# Mutating a minibinder against an 18S rRNA pseudouridine methyltransferase

The target, 18S rRNA pseudouridine methyltransferase from Digenea (possibly one domain of it): MPENDSVRLYILLDQASLESVKASSGKEFQLLNPDKHKDRILKAGVDVATVRPDITHQCLLMLLDSPLNRVGKLQVFIRTRKNVIIEVNPKTRIPRTFDRFCGLMVQLLHKLSIHAEGGNREKLLKFFFHRSSKTL

The starting 71-residue minibinder: DDDDDDDDSRLSRLFSPIVRKLIRILDNADSDFPLRIIIIREYPDGVEVFIIDRQRGSGGVFRITIIRRPR

Modelled complex:
């Protein structure tokens, strides 16, 4: 059973490079990727080297696999550069491959962005990962 | 009374590898910016906050700030 009152380490992955964009092919959304969207990134005046969702992926894999997380003492949050805040369920299995991770993130960001209605306030997202107290 | 820090000492041994592994991930990624990691570690008698920053355009230079507060 997860125990929030027993958490001893909180980690915020801040300024995370997680942003959905519309694919050039038309109708679907993709996670912004330095290899797939290089022209778009350059036209936006953004340094391509800073678009690194793979870093967030590797951090999440390490954190959720950690012994501290297995004993229920770790809680991870993500805040993206677009001020989307994600609470990561400690029991979540993060996709082991980057492509599957990107697909998961797009679904969550797009779906919850539509639901939360954006503004200059921080958006609050709930992942599927938090099944015991919330639905998605 | 007795030494009741033994359980906290065991948990402390699990914290240190996490910080080192996060720094290793950031360093190996050859990322310029931006990722900031804020780590809040709770003790029975206080908190410790680590802030790991990478400056934009710094070529991978990290800044680590440690703030300790009693409860």
């Amino acid at each position: 059973m997860p125990e929030n009152d027993s958490v001893r380490l909180y980690i915020l992955l801040d300024q995370a490079s997680l942003e959905s964009v519309k694919a050039s092919s038309g109708k679907e959304f993709q996670l912004l990727n330095p290899d797939k969207h290089k022209d778009r990134i350059l036209k936006a005046g953004v340094d391509v080297a800073t678009v690194r969702p793979d870093i967030t992926h590797q951090c999440l894999l390490m954190l959720l696999d950690s012994p501290l997380n297995r004993v229920g003492k770790l809680q991870v949050f993500i805040r993206t550069r677009k001020n989307v805040i994600i609470e990561v369920n400690p029991k979540t299995r993060i996709p082991r491959t980057f492509d599957r991770f990107c697909g998961l993130m797009v679904q969550l960001l797009h779906k919850l962005s539509i639901h939360a209605e954006g503004g200059n306030r921080e958006k609050l997202l709930k992942f599927f990962f938090h099944r015991s107290s919330k639905t998605l | 009374d007795d030494d009741d820090d033994d359980d906290d000492s065991r948990l402390s041994r699990l914290f240190s590898p996490i910080v080192r592994k996060l720094i290793r991930i950031l360093d190996n990624a050859d990322s310029d910016f931006p990722l900031r990691i804020i780590i809040i570690r709770e003790y029975p008698d206080g908190v410790e906050v680590f802030i790991i920053d990478r400056q934009r355009g710094s070529g991978g230079v990290f800044r680590i700030t440690i703030i300790r507060r009693p409860r």

The site combined a target strand, running through Leu9 to Asp14, with a helical face bearing Ile55, Cys59, Met62 and Leu63. The binder paired its first strand with the former and laid its second helix on the latter.

All structures and binding outcomes here were computed, with no experiments behind them. Each trial mutated the baseline, the best binder so far.

## Trial 1: I18V and Y43F

The binder's Ile18 rested on the target's Leu9, Ser66 and Leu68, while Tyr43 had no steady contact. Together, I18V and Y43F were a neutral change for predicted binding. Val18 reached only Leu68, and Phe43 grazed the target's Arg8. The shorter helix residue seemed tolerable, but the baseline stayed.

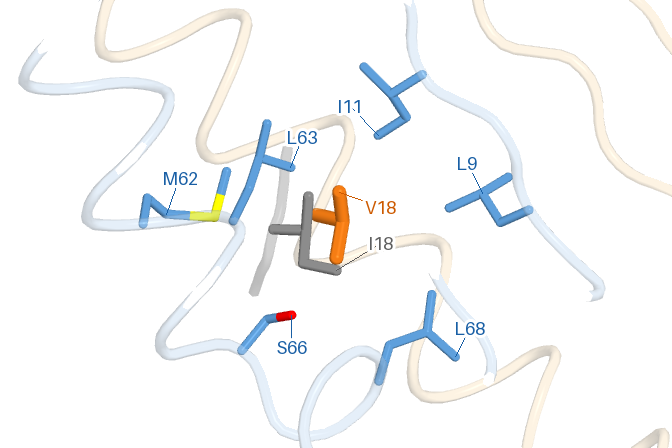
I18V near the target's Leu9, Ser66 and Leu68, with the old side chain gray, the new one orange and target residues blue. The close-ups each come from a single predicted structure, whose polar contacts are dashed; a bond that most other predictions lack is treated as absent in the text.

## Trial 2: F33L and L35T

Phe33, in a binder loop, leaned on the target's Thr50, and Leu35 brushed its Gln15. The predicted consequence of F33L and L35T was preserved binding, so the baseline stood. Leu33 touched the target's Thr50 and Ile55, and Thr35 still brushed Gln15. Leucine apparently supplied enough nonpolar surface to replace the ring.

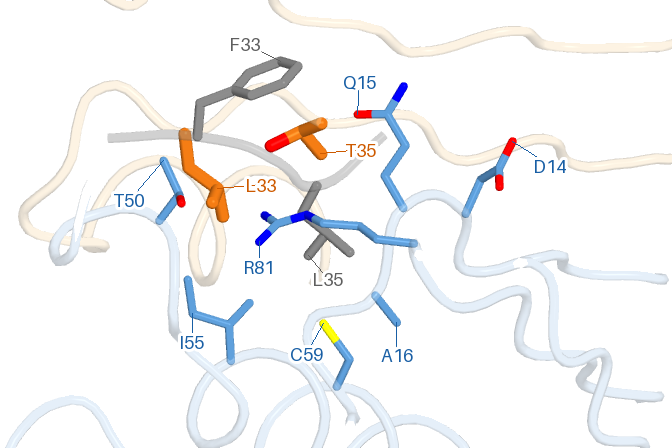
F33L and L35T near the target's Gln15, Thr50 and Ile55.

## Trial 3: R36H and P44W

The binder's Arg36 packed against the target's Asp14 and shared a backbone hydrogen bond with it; Pro44 had no steady contact. The R36H/P44W variant was predicted to bind far less avidly than the baseline and was dropped. His36 kept the bond but lost the packing, and Trp44 found no partner. Losing a positive charge near aspartate may have hurt, as may replacing a rigid loop proline.

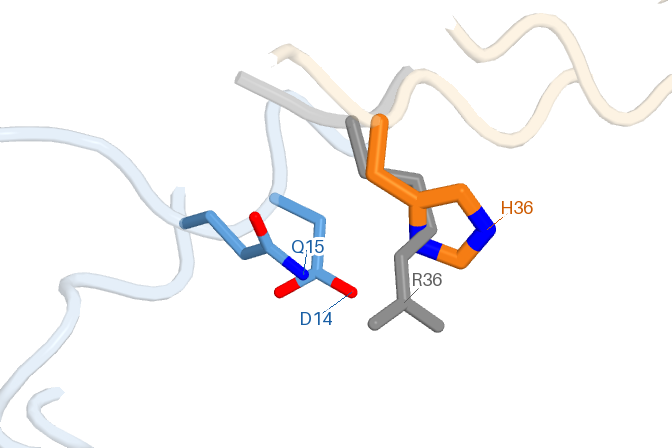
R36H beside the target's Asp14 and Gln15.

## Trial 4: D8Q and I25V

The binder's Asp8 formed a salt bridge with the target's Arg8, and Ile25 lay against its Gln58, Cys59 and Met62. Against the baseline, D8Q with I25V came out weaker in the prediction and was discarded. Gln8 lost the bridge, and Val25 reached only Gln58. Valine may have fitted the helical face less well, though either mutation could be responsible.

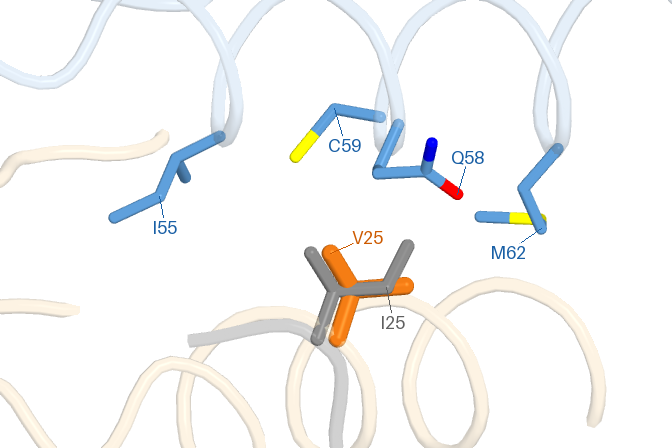
I25V facing the target's Gln58, Cys59 and Met62.

## Trial 5: D32R and R36Q

The binder's Asp32 had no steady partner, while Arg36 sat against the target's Asp14. When D32R and R36Q were introduced, modelled binding weakened, and neither was kept. Arg32 gained a salt bridge with the target's Asp47, but Gln36, like histidine earlier, retained only the backbone bond. Arginine may suit position 36 better, and the new bridge did not rescue the pair.

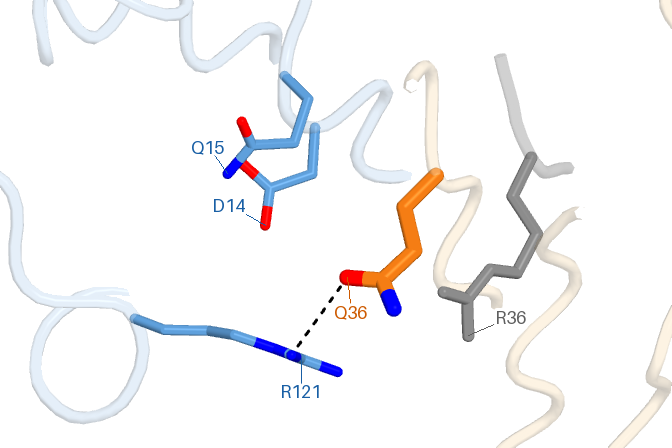
R36Q beside the target's Asp14 and Gln15.

## Trial 6: L14H and I38V

Leu14, in the binder's first helix, touched the target's Pro67 and Leu68; Ile38 packed on its Leu12 and hydrogen-bonded to that backbone. L14H and I38V were a large setback for predicted binding and were dropped. Val38 kept both interactions, whereas His14 lost contact. A more polar residue beside a nonpolar patch was the likelier culprit.

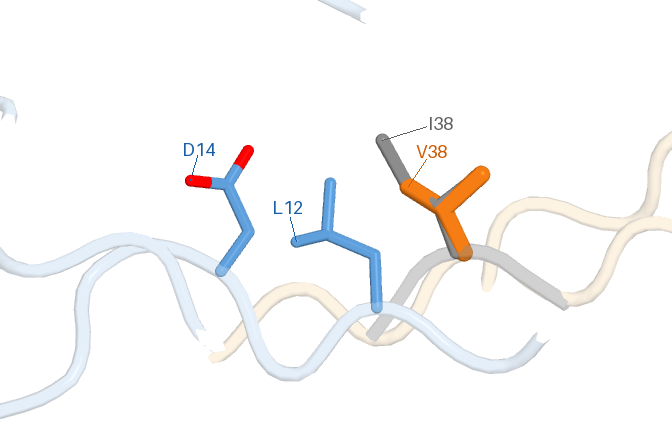
I38V beside the target's Leu12 and Asp14.

## Trial 7: E42K and Y43R

The binder's Glu42 shared a backbone hydrogen bond with the target's Arg8 and packed against that residue and Tyr10. Tyr43 had no steady contact. The predicted consequence of E42K and Y43R was strengthened binding, and this became the baseline. Lys42 kept the same partners, Arg43 gained none, and the binder's Arg36 stopped packing on Asp14. The contacts did not explain the gain, though added positive charge may have suited so acidic a binder.

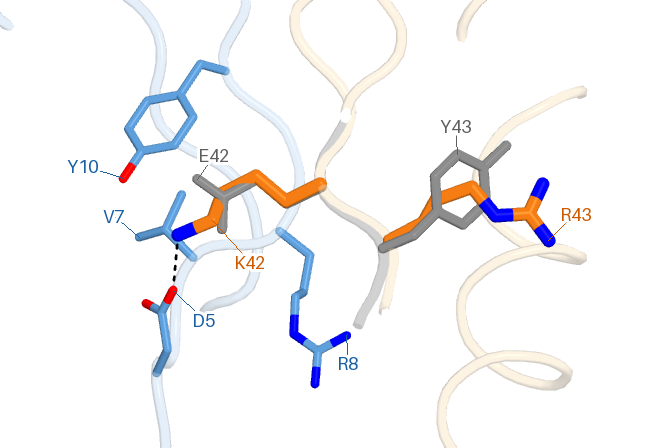
E42K and Y43R near the target's Asp5, Arg8 and Tyr10.

## Trial 8: I25L and R41V

The binder's Ile25 now touched the target's Gln58 and Cys59, and Arg41 lay against its Leu9. The I25L/R41V variant was expected to bind less avidly than the baseline and was set aside. Leu25 kept both partners, but Val41 only skimmed the target's Arg8 and Leu9. Arginine's long hydrocarbon stem probably offered packing that valine could not.

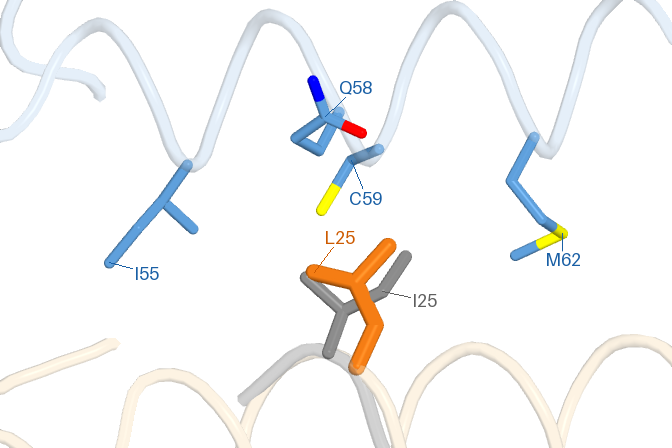
I25L facing the target's Gln58, Cys59 and Met62.

## Trial 9: I37Q and I38V

On the binder's pairing strand, Ile37 touched the target's Leu13, and Ile38 held its Leu12. Compared with the baseline, I37Q with I38V was predicted to be far weaker and was not kept. The binder shifted, and both positions lost contact, including the backbone bond to Leu12. Val38 had held that bond in trial 6, so suspicion fell on polar glutamine facing a leucine.

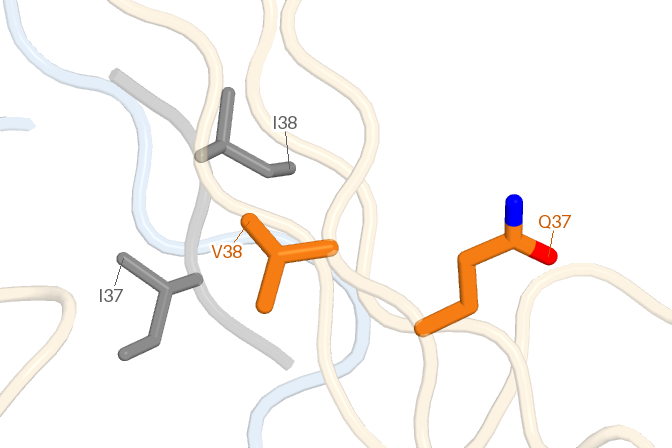
I37Q and I38V, with the old binder laid onto the new pose and no target residue close enough to draw.

## Trial 10: L11V and D32A

The binder's Leu11 rested on the target's Lys73, and Asp32 grazed its Ala49 and Thr50. With L11V and D32A, computed binding was essentially unchanged, as was the baseline. Val11 met the target's Arg8, and Ala32 brushed Ala49. The binder's Asp7 took over Asp8's salt bridge to Arg8, suggesting an adaptable edge.

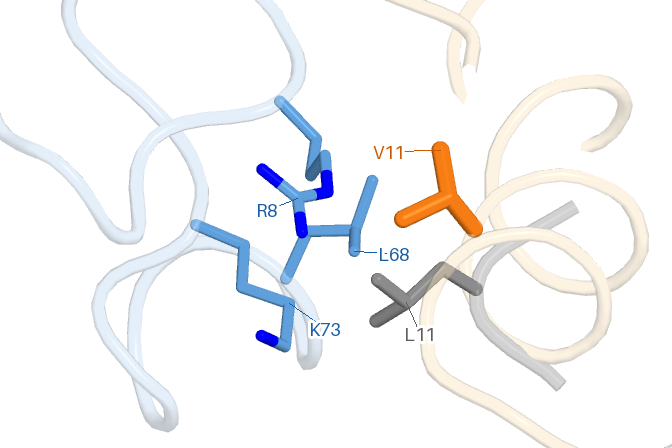
L11V near the target's Arg8, Leu68 and Lys73.

## Trial 11: F33L and I40V

The binder's Phe33 now lay on the target's Arg52 and Ile55, and Ile40 hydrogen-bonded to the backbone of its Tyr10. F33L and I40V were neutral for predicted binding and were not carried forward. Every one of those contacts survived. Valine sits comfortably in strands, and a backbone bond needs no particular side chain.

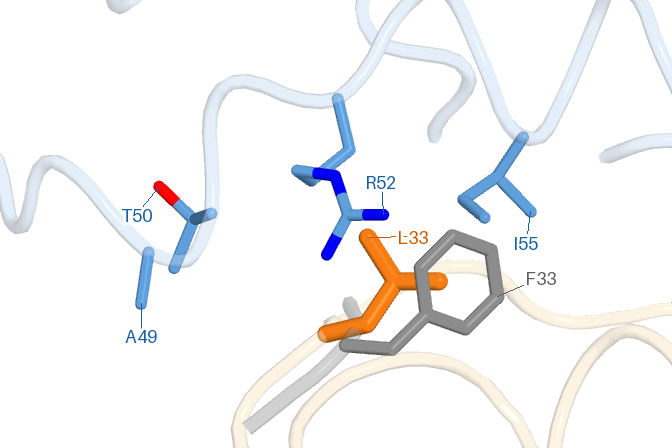
F33L near the target's Thr50, Arg52 and Ile55.

## Trial 12: L26I and A29F

In the binder's second helix, Leu26 grazed the target's Ile55, and Ala29 packed against it. The modelled consequence of L26I and A29F was stronger binding, making this the baseline. Ile26 reached the target's Cys59, and Phe29 spread across Asp54, Ile55 and Gln58. The binder's Ile18 and Leu22 also gained nonpolar partners, while Asp8 and Leu14 lost their contacts. Fuller packing along the helix probably outweighed those losses, though neither mutation was tested alone.

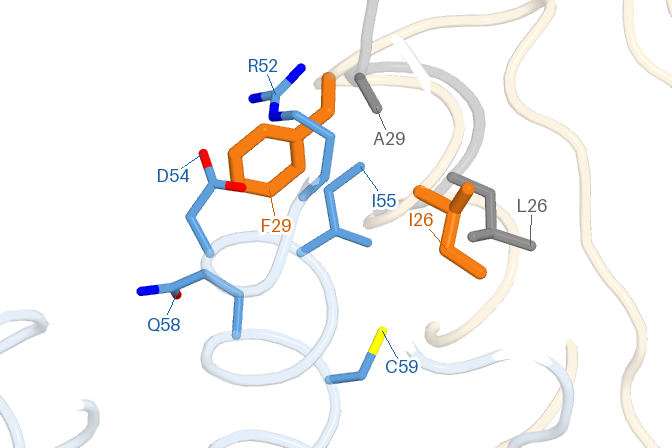
L26I and A29F against the target's Asp54, Ile55, Gln58 and Cys59.

## Trial 13: S31D and F33K

The binder's Ser31 had no steady contact, while Phe33 covered the target's Thr50, Arg52 and Ile55. The S31D/F33K variant was predicted to bind far less avidly than the baseline and was discarded. Asp31 formed a salt bridge with Arg52, but Lys33 left Ile55 and brought a like charge close to that arginine. Repulsion and lost nonpolar packing plausibly outweighed the bridge.

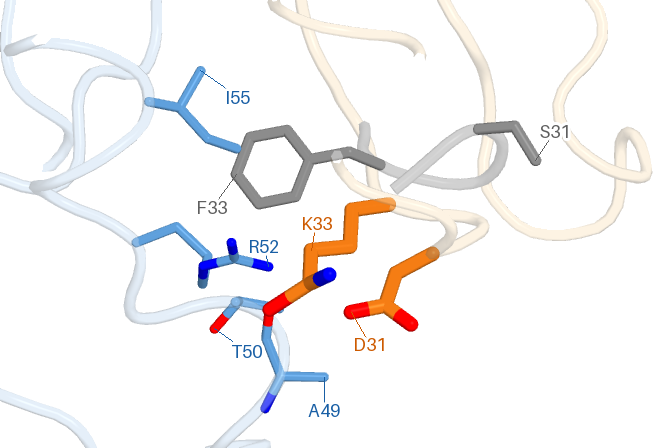
S31D and F33K near the target's Ala49, Thr50 and Arg52.

## Trial 14: F29Y and F33L

The binder's Phe29 covered the target's Asp54, Ile55 and Gln58, with Phe33 also on Ile55. Against the baseline, F29Y with F33L was weaker in the prediction, so both phenylalanines stayed. Tyr29 lost Asp54, and Leu33 made only glancing contacts. Since F33L had been tolerated earlier, either tyrosine's hydroxyl fitted poorly or leucine did less well beside a large residue at 29.

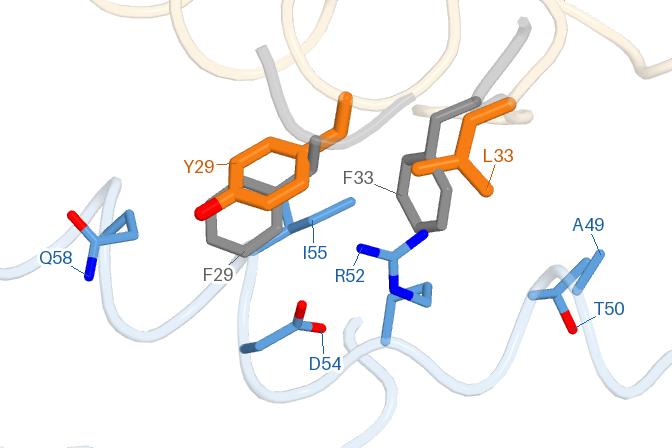
F29Y and F33L near the target's Arg52, Asp54, Ile55 and Gln58.

## Trial 15: I38V and I39V

The binder's Ile38 and Ile39 packed on the target's Leu12 and Leu9, respectively. Introducing I38V and I39V left predicted binding about the same, and the baseline held. Both valines kept their partners, and the backbone bond to Leu12 survived. This strengthened the case against L14H and I37Q in the earlier pairings with I38V.

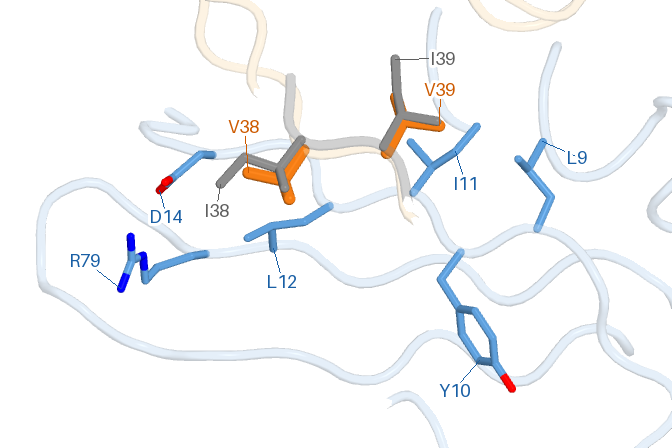
I38V and I39V along the target's Leu9, Ile11 and Leu12.

## Trial 16: F33K and R41F

The binder's Phe33 sat on the target's Thr50, Arg52 and Ile55, and Arg41 on its Leu9. F33K and R41F were a major setback for predicted binding and were dropped. Phe41 still touched Leu9, but Lys33 left its patch, and the binder's second helix lost packing. As in trial 13, lysine looked ill-suited to this spot.

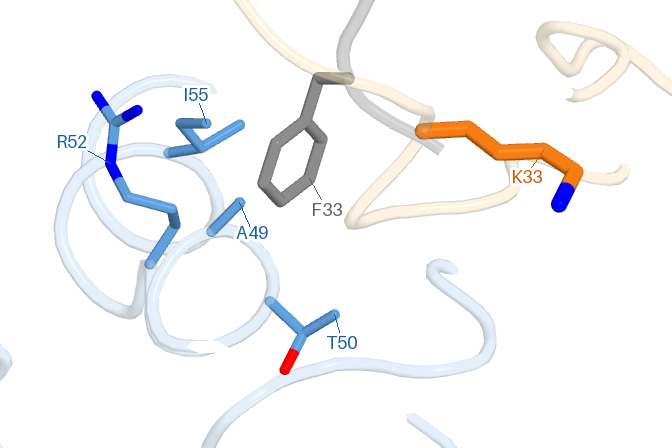
F33K with the target's Thr50, Arg52 and Ile55.

## What this target wants from a binder

The best design came from trial 12 and carried L26I, A29F, E42K and Y43R. It was predicted to bind far better than the start, with a confidently modelled interface.

Its sequence: DDDDDDDDSRLSRLFSPIVRKLIRIIDNFDSDFPLRIIIIRKRPDGVEVFIIDRQRGSGGVFRITIIRRPR

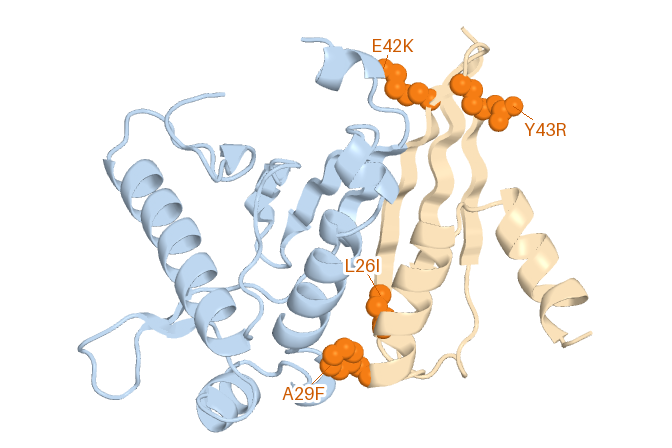
The final complex, with the target pale blue, the binder pale orange and mutated side chains as orange spheres.

The predictions favor a nonpolar helix face, with binder positions 18, 22, 25 and 26 covering the target's Cys59, Met62 and Leu63. Isoleucine looks safest at 25, and phenylalanine at 29 and 33, around the target's Ile55.

They also favor an intact strand pairing, with binder positions 36, 38, 40 and 42 hydrogen-bonded to the target's Asp14, Leu12, Tyr10 and Arg8. Valine or isoleucine serves at 38 to 40. Arginine is worth keeping at 36 and 41, as is the Lys42/Arg43 pair, although its benefit is unexplained.

Because mutations came in pairs, the warnings are inferences: avoid lysine at binder position 33, polar residues at 14 and 37, and trading nonpolar packing for a peripheral salt bridge.